# Fitting Helices to a Greasy, Positively Charged Face

The target was a DUF4258 domain-containing protein from the Patescibacteria group, and the sequence shown may be one domain of it. Its binding site posed a mixed chemical problem. Strands offered nonpolar and aromatic side chains, but lysines and arginines stood among them, and loops rich in proline bordered the patch. A binder had to cover the greasy parts while answering the positive charge. The binder here was a helical minibinder of 75 residues. Every structure and every binding outcome below was computed, the outcomes from predicted interface scores; nothing was measured.

Target sequence: MKSFKYPKNSQDIVWTKNAKEKMRFYNLSESRLKKILFNPERKEKGIALGTIAVMQTTGSPKHPTEIWLMYQEINNKKKIIAVWRYPGKSPIPFDWGQTPETDLRKAA

Starting binder: SAADELMSRLDKIAKMNPGSKEFQEKLVAAGKFVVRALREGKLTEDEVVKILDKYDAYPRMANNLYLVVEVWKEQ

Co-folded model of the target and the binder:
């Protein structure tokens, strides 16, 4: 039985506890996720200010799956907050760019 | 309880098409609820994460709320 190799923080990327736990759960390597970060097929805004979700398709044309990660841009670094696998093709979201974002600094 | 209310909101959102406007509106409202509950001490970060872990079948919903928790922690 092999242990999972957890990523280390770098100059450019910070991995949260949740991201590392989900990497283990979904068996997603740091190398695979970096490919998505630097060459995403699709980008979506997250509901929290300054957050971005990115993905790539994997699997076969008959049995597609997606690999996703979400991050926040902070001080020229990408803080990785969530990762997951989606079976099949996820629906295209309603235009998140035109809806109010959660501004946590102003929420009373 | 705030935990029961969060789960009630998530159960309703989970039934929606994740690409719909209604999903997005209710998800943003749930995010605001989470922020208020954390600030008022009615929920802890760990309690929110434990609840969200029950919704791994609904990743667009659950992972957007993980984002809310992480961004809140940096204030």
């Amino acid at each position: 039985m092999k242990s999972f190799k957890y990523p280390k923080n770098s100059q450019d990327i910070v991995w949260t506890k949740n991201a590392k736990e989900k990497m283990r759960f979904y068996n997603l390597s740091e190398s695979r996720l970096k490919k998505i970060l630097f060459n995403p097929e699709r980008k979506e805004k997250g509901i929290a200010l300054g957050t971005i979700a990115v993905m790539q398709t994997t699997g076969s044309p008959k049995h597609p799956t997606e690999i996703w990660l979400m991050y926040q841009e902070i001080n020229n670094k990408k803080k990785i907050i969530a990762v997951w696998r989606y079976p099949g093709k996820s629906p295209i979201p309603f235009d998140w760019g035109q809806t109010p974002e959660t501004d946590l600094r102003k929420a009373a | 309880s705030a935990a029961d209310e969060l789960m009630s909101r998530l159960d309703k959102i989970a039934k929606m098409n994740p690409g719909s406007k209604e999903f997005q509106e209710k998800l943003v409202a749930a995010g605001k609820f989470v922020v208020r509950a954390l600030r008022e001490g009615k929920l802890t970060e760990d309690e929110v994460v434990k609840i969200l872990d029950k919704y791994d079948a609904y990743p667009r919903m659950a992972n957007n709320l993980y984002l809310v928790v992480e961004v809140w922690k940096e204030q």

In the starting model, the binder's helix 2 ran near the target's Ile47, Phe94 and Leu104, while its helix 4 crossed the strands around Met70, Lys79, Ile81 and Trp84. Each round below tested its changes on the current lead, which at first was this starting binder.

## Helices 2 and 4 over the strands

Round 1 made two changes: asparagine in place of Leu27 and lysine in place of Glu70. The pair was far inferior by the score, and the starting binder remained the current lead. Leu27, on helix 2, had packed against the target's Ile47. Glu70, on helix 4, had paired its negative charge with the target's Lys79 and rested on Thr16 and Ile81. The model could not place the variant with confidence. Lysine would put a positive charge where one already stood, a likely penalty, but the pair does not show how much each change cost.

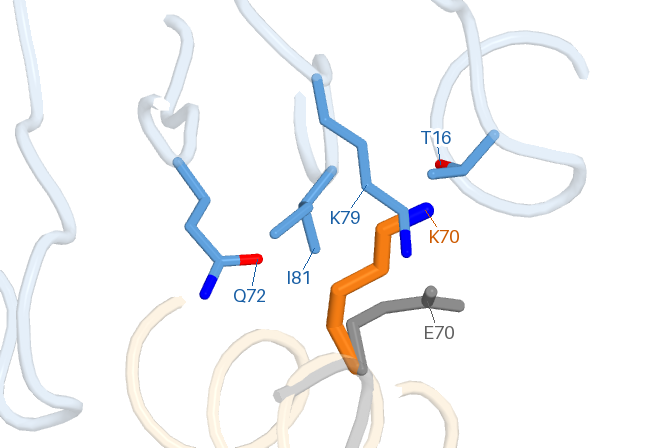
Close-up of lysine in place of Glu70, laid onto the earlier design's pose, with the target's Thr16, Gln72, Lys79 and Ile81; the old side chain is gray, the new one orange and the target's residues blue. Each close-up shows one of several predicted models, with close polar atoms joined by dashes; the text follows the consensus of the predictions, so the two can differ.

Round 2 put leucine in place of Gln24 on helix 2. This was predicted to bind much more tightly and became the current lead. Gln24 had packed on the target's Trp96; Leu24 made only light contact with Ile47 and Phe94, while the binder's Arg39 gained packing on Ala108. A nonpolar side chain may suit those neighbors better, though such light contacts do not account for so large a gain.

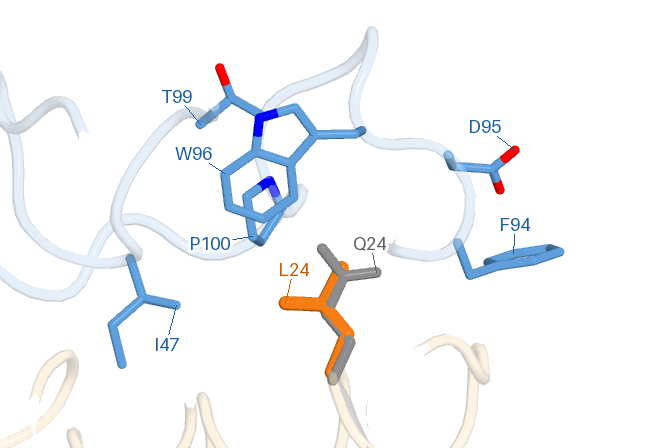
Close-up of leucine in place of Gln24, with the target's Ile47, Phe94, Asp95, Trp96, Thr99 and Pro100.

## Helix 3 and the loop after it

Round 3 tried aspartate in place of Glu47 on helix 3. By the model, the variant was less likely to bind, and the current lead stayed. Neither side chain held a steady contact with the target. The change kept the negative charge and shortened the side chain, and the contacts offer no explanation for the loss.

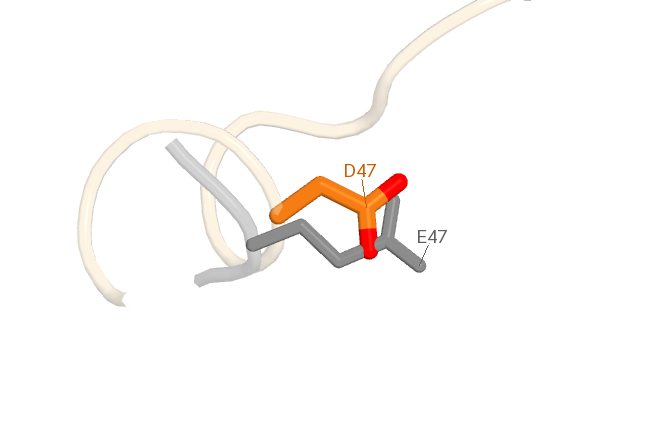
Close-up of aspartate in place of Glu47, with no target residue close enough to be drawn.

Round 4 placed serine in place of Asp56, in the loop between helices 3 and 4. The result was far inferior by the score, so Asp56 was kept. It had only grazed the target's Tyr26, and serine lost even that. The change also removed a negative charge from a site rich in positive ones, which may have mattered more than the faint contact.

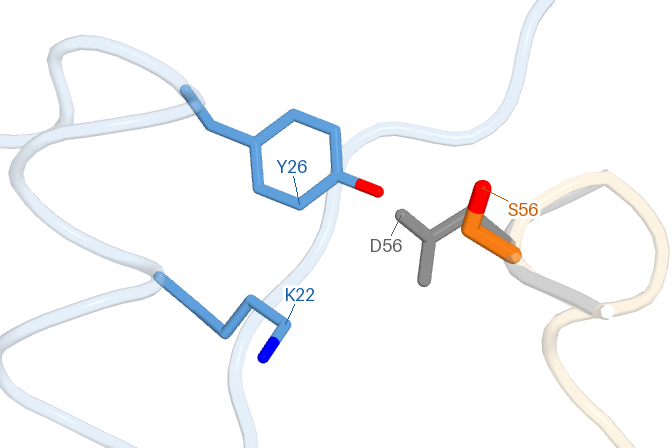
Close-up of serine in place of Asp56, with the target's Lys22 and Tyr26.

## From the Phe94 loop to the target's last residues

Round 5 combined phenylalanine in place of Leu24 with glutamate in place of Lys32, both on helix 2. The double variant was predicted to bind much more weakly, and the current lead was unchanged. Phe24 actually gained packing, on the target's Pro93, Thr99 and Pro100. Lys32, however, had packed on Leu104 and Ala107, and Glu32 held no steady contact. That loss may have contributed, but the round cannot separate the two changes.

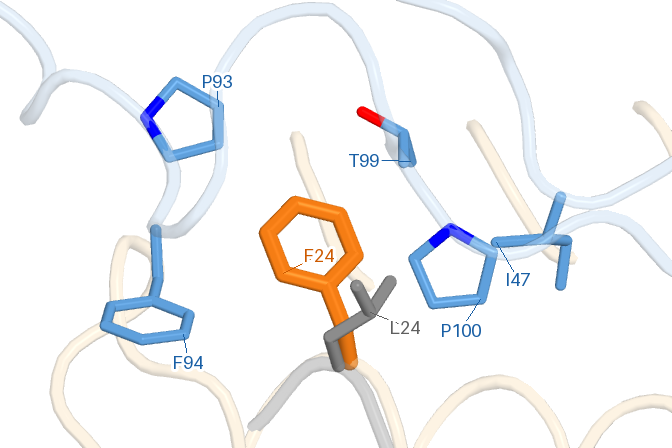
Close-up of phenylalanine in place of Leu24, with the target's Ile47, Pro93, Phe94, Thr99 and Pro100.

Round 6 paired proline in place of Asn64 with aspartate in place of Glu70, both on helix 4. By the model, this pair was far less likely to bind, and neither change was carried forward. The side chain of Asn64 had hydrogen-bonded to the backbone of the target's Ile47 and packed on that residue. Glu70 had held its salt bridge with Lys79 and packed on Thr16, Lys79 and Ile81. No reliable placement emerged for the variant. Proline has no side-chain amide and tends to disrupt helices, a plausible cause; the share owed to the shorter acid is unknown.

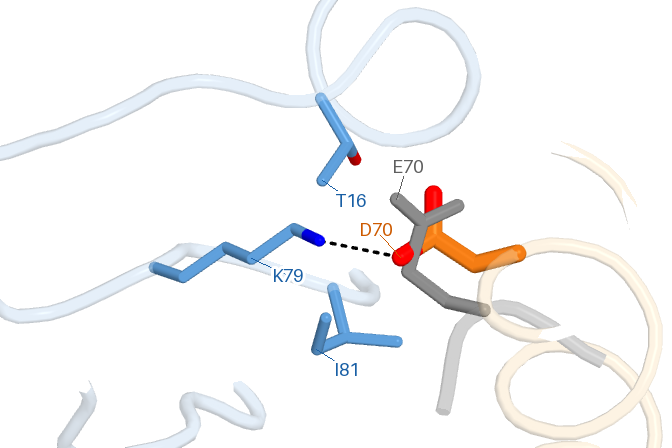
Close-up of aspartate in place of Glu70, with the target's Thr16, Lys79 and Ile81.

Round 7 changed one loop residue just before helix 2, with alanine in place of Ser20. The score put it far below the current lead, which therefore stood. Ser20 had only brushed the target's Phe94, and the model gave no trustworthy position for Ala20. The change removed a hydroxyl group, but so slight a contact does not explain so large a drop.

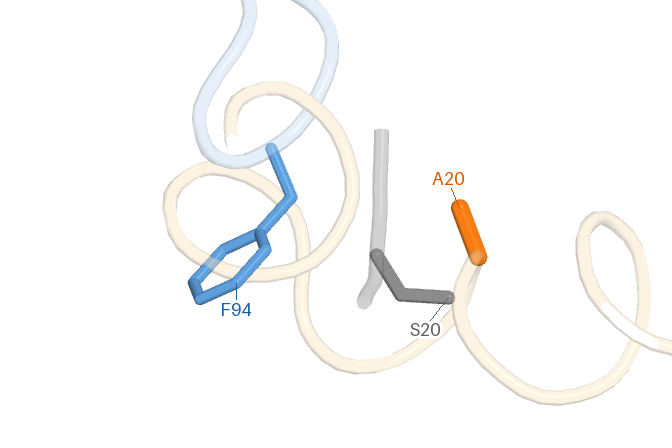
Close-up of alanine in place of Ser20, laid onto the earlier design's pose, with the target's Phe94.

Round 8 set isoleucine in place of Arg39, toward the end of helix 2. It was predicted to bind far more weakly, and Arg39 stayed. The arginine had packed on the target's Ala108, close to the end of the chain; Ile39 made only glancing contact with Arg105 and Ala107. Isoleucine is shorter and uncharged, so it probably could not replace what the long, polar arginine offered there.

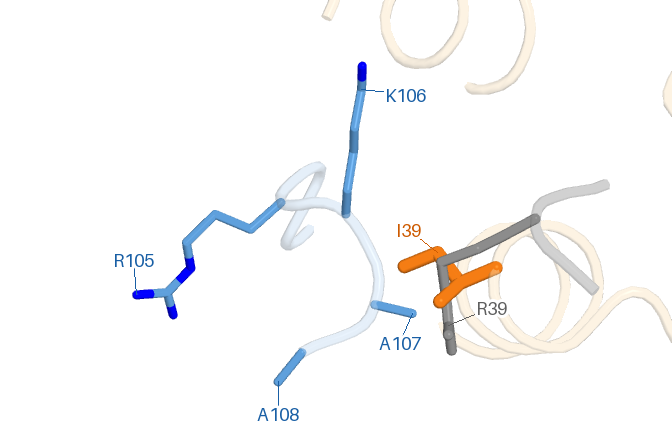
Close-up of isoleucine in place of Arg39, with the target's Arg105, Lys106, Ala107 and Ala108.

## Around Lys22 and Trp84

Round 9 joined histidine in place of Asn17, in the loop before helix 2, with arginine in place of Tyr66 on helix 4. The pair was superior by the score, a plain gain, and both changes entered the current lead. Asn17 had lightly touched the target's Pro91, whereas His17 packed on it. Tyr66 had packed on Asn18; Arg66 instead sat near Lys22, a like charge that looks unfavorable. Elsewhere, the salt bridge to Lys22 passed from the binder's Asp53 to its Asp56, Val71 gained packing on Gln72, and Glu70 lost its packing on Lys79. The larger histidine ring may have helped at the proline, but the gain belongs to the pair.

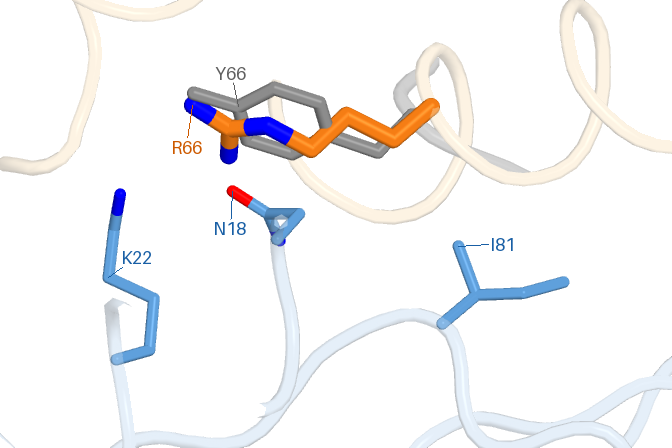
Close-up of arginine in place of Tyr66, with the target's Asn18, Lys22 and Ile81.

Round 10 tested isoleucine in place of Pro59, at the start of helix 4. The model rated it far less likely to bind, and the current lead held. Pro59 had packed on the target's Trp84, while Ile59 could not be placed confidently. Both side chains are nonpolar, so greasiness alone was evidently not enough; proline's rigid ring may matter here.

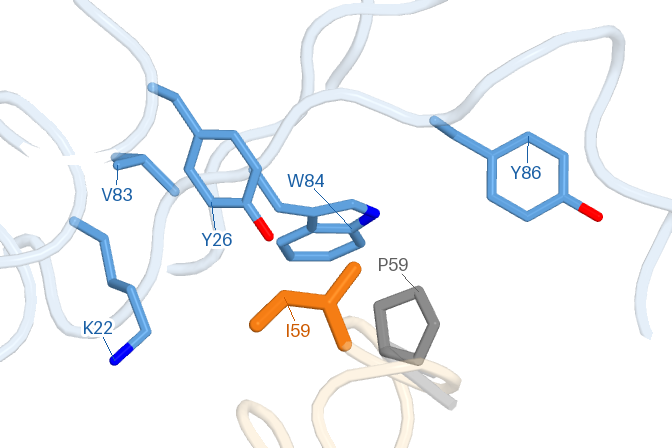
Close-up of isoleucine in place of Pro59, laid onto the earlier design's pose, with the target's Lys22, Tyr26, Val83, Trp84 and Tyr86.

Round 11 put methionine in place of Asn63 on helix 4. By the score it was far inferior, and Asn63 was retained. The asparagine had packed on the target's Met70, Ala82 and Trp84; Met63 kept the last two but lost Met70. Nearby, Val71 lost its packing on Gln72, and Glu74 lost its packing on Ile74. The longer, nonpolar side chain may have fitted poorly and disturbed its neighbors.

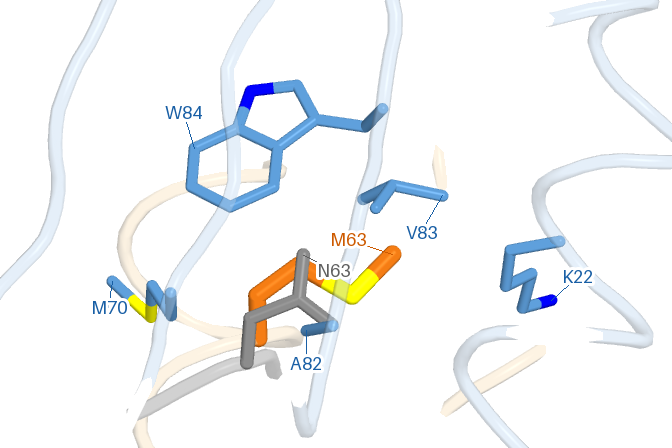
Close-up of methionine in place of Asn63, with the target's Lys22, Met70, Ala82, Val83 and Trp84.

Round 12 returned to helix 4's first turn with valine in place of Pro59. Much weaker binding was predicted, and the proline remained. Once more the packing on the target's Trp84 had no confident replacement. Valine is smaller than isoleucine but equally nonpolar, so the inference about proline's rigid ring still fits.

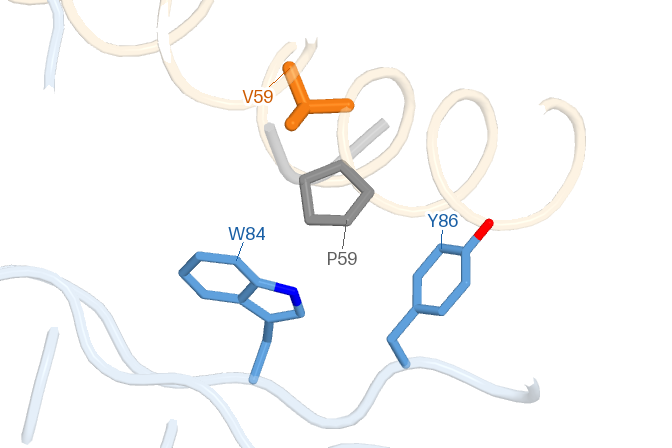
Close-up of valine in place of Pro59, laid onto the earlier design's pose, with the target's Trp84 and Tyr86.

## Phe94, Lys79 and the middle of the strands

Round 13 substituted leucine in place of Lys21 at the start of helix 2. The variant was far less likely to bind, by the model, and was not kept. Lys21 had packed on the target's Phe94, and no dependable placement was found for Leu21. The change removed a positive charge and added a greasy side chain beside an aromatic one. That might have seemed favorable, so the lysine's charge or length may have counted.

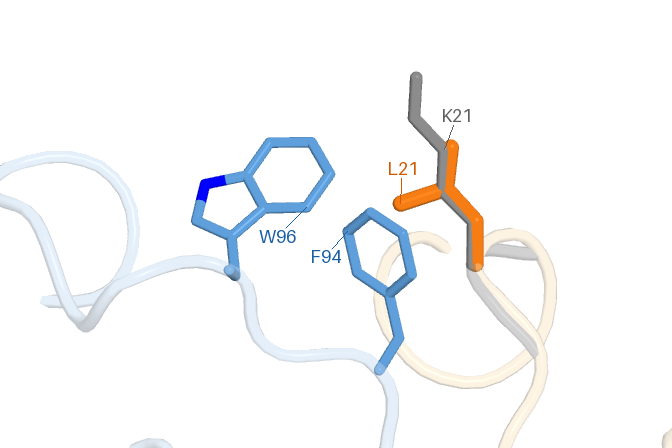
Close-up of leucine in place of Lys21, laid onto the earlier design's pose, with the target's Phe94 and Trp96.

Round 14 brought together threonine in place of Arg39 and asparagine in place of Glu70. Together they were far inferior by the score, and the current lead was untouched. Arg39 had packed on the target's Ala108; Glu70 had bridged to Lys79 and packed on Ile81. Neither new side chain was placed with confidence. Both changes removed a charge, and losing the negative one beside Lys79 is a likely cost, though the two effects remain tangled.

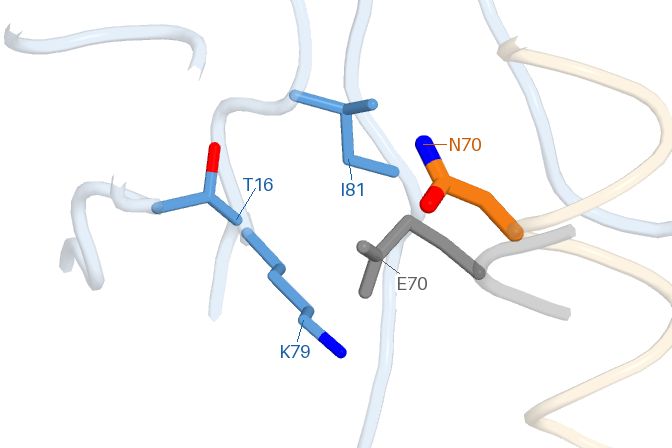
Close-up of asparagine in place of Glu70, laid onto the earlier design's pose, with the target's Thr16, Lys79 and Ile81.

Round 15 tried glycine in place of Leu67, in the middle of helix 4. Tighter binding was predicted, by a plain margin, and the variant became the current lead. Leu67 had packed on the target's Thr51, Met70, Tyr71 and Ile81; Gly67 only skimmed Ala48, Thr51, Met70 and Ile81. The contacts thus point the other way from the score. Relief of crowding is possible, but nothing in the contacts confirms it.

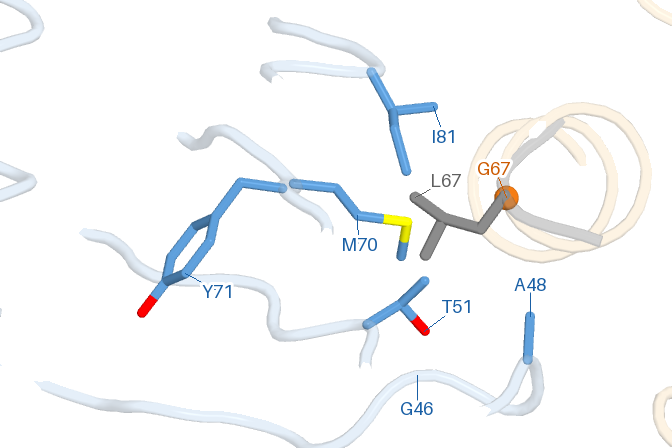
Close-up of glycine in place of Leu67, with the target's Gly46, Ala48, Thr51, Met70, Tyr71 and Ile81.

Round 16 restored the original residue on helix 2, glutamine in place of Leu24. The score was essentially level, and the current lead kept its leucine. Leu24 had packed on the target's Phe94 and Pro100, and Gln24 kept only Phe94. Leucine's earlier large advantage had vanished in this altered background, so its value seems to depend on the residues around it.

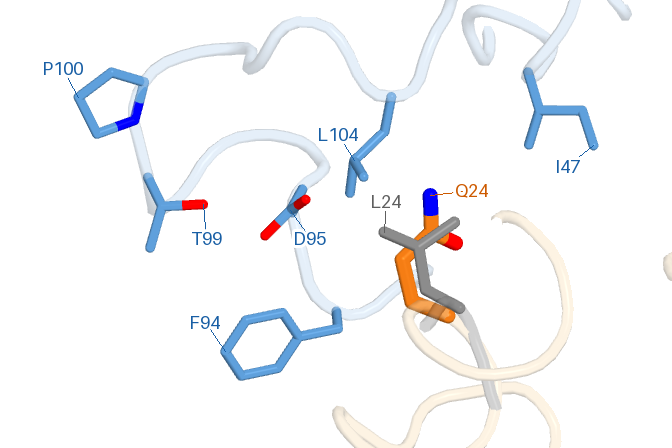
Close-up of glutamine in place of Leu24, with the target's Ile47, Phe94, Asp95, Thr99, Pro100 and Leu104.

Round 17 introduced two acids: aspartate in place of Ser20 and aspartate in place of Asn63. The pair was predicted to bind much more weakly, leaving the current lead as it was. Ser20's light touch on the target's Phe94 disappeared. Asn63 had packed on Ala82 and Trp84, but Asp63 kept only Trp84. The binder's placement shifted, and Val71 lost its packing on Gln72. Added negative charge beside these nonpolar residues may have been unwelcome, but the round does not say which acid did the harm.

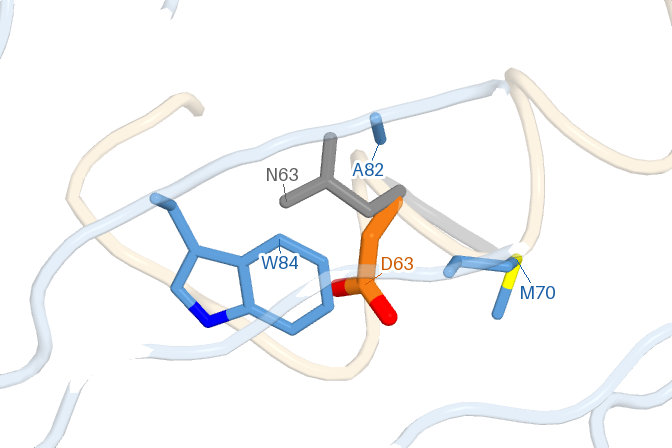
Close-up of aspartate in place of Asn63, with the target's Met70, Ala82 and Trp84.

The best design overall was therefore the lead from round 15, carrying His17, Leu24, Arg66 and Gly67. It was far superior to the starting binder by the score, and its interface was modelled with confidence.

Final binder: SAADELMSRLDKIAKMHPGSKEFLEKLVAAGKFVVRALREGKLTEDEVVKILDKYDAYPRMANNLRGVVEVWKEQ

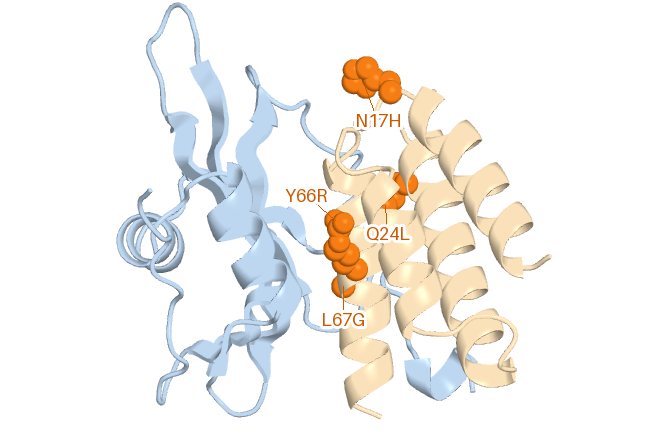
The whole final complex, with the target in pale blue, the binder in pale orange and the side chains that differ from the start as orange spheres.

## What this target wants from a binder

The predictions favor a binder that matches each part of this face separately. At the target's Trp84, they favor proline at binder position 59; isoleucine and valine both fell far behind. Beside it, position 63 favors asparagine over methionine, while aspartate was tested only in a losing pair.

Near Phe94, the predictions favor keeping Lys21 and Ser20, since leucine and alanine respectively did much worse. Position 24 is less settled: leucine helped greatly at first, yet glutamine later matched it. Toward the target's last residues, a long, charged arginine at position 39 is favored over isoleucine.

For the target's lysines, acids look useful. Asp56 is favored over serine, and in the final model it pairs with Lys22. Glu70 pairs with Lys79, and all three replacements there lost, but always alongside another change, so its importance is likely rather than isolated. The same caution covers Leu27, Lys32 and Asn64, and the gain shared by His17 and Arg66.

The predictions advise against swapping polar residues for greasy ones merely because the surface looks greasy, and against judging a change by contact alone. Glycine at position 67 touched less and scored better, while Glu47 touched nothing steadily and still outscored aspartate.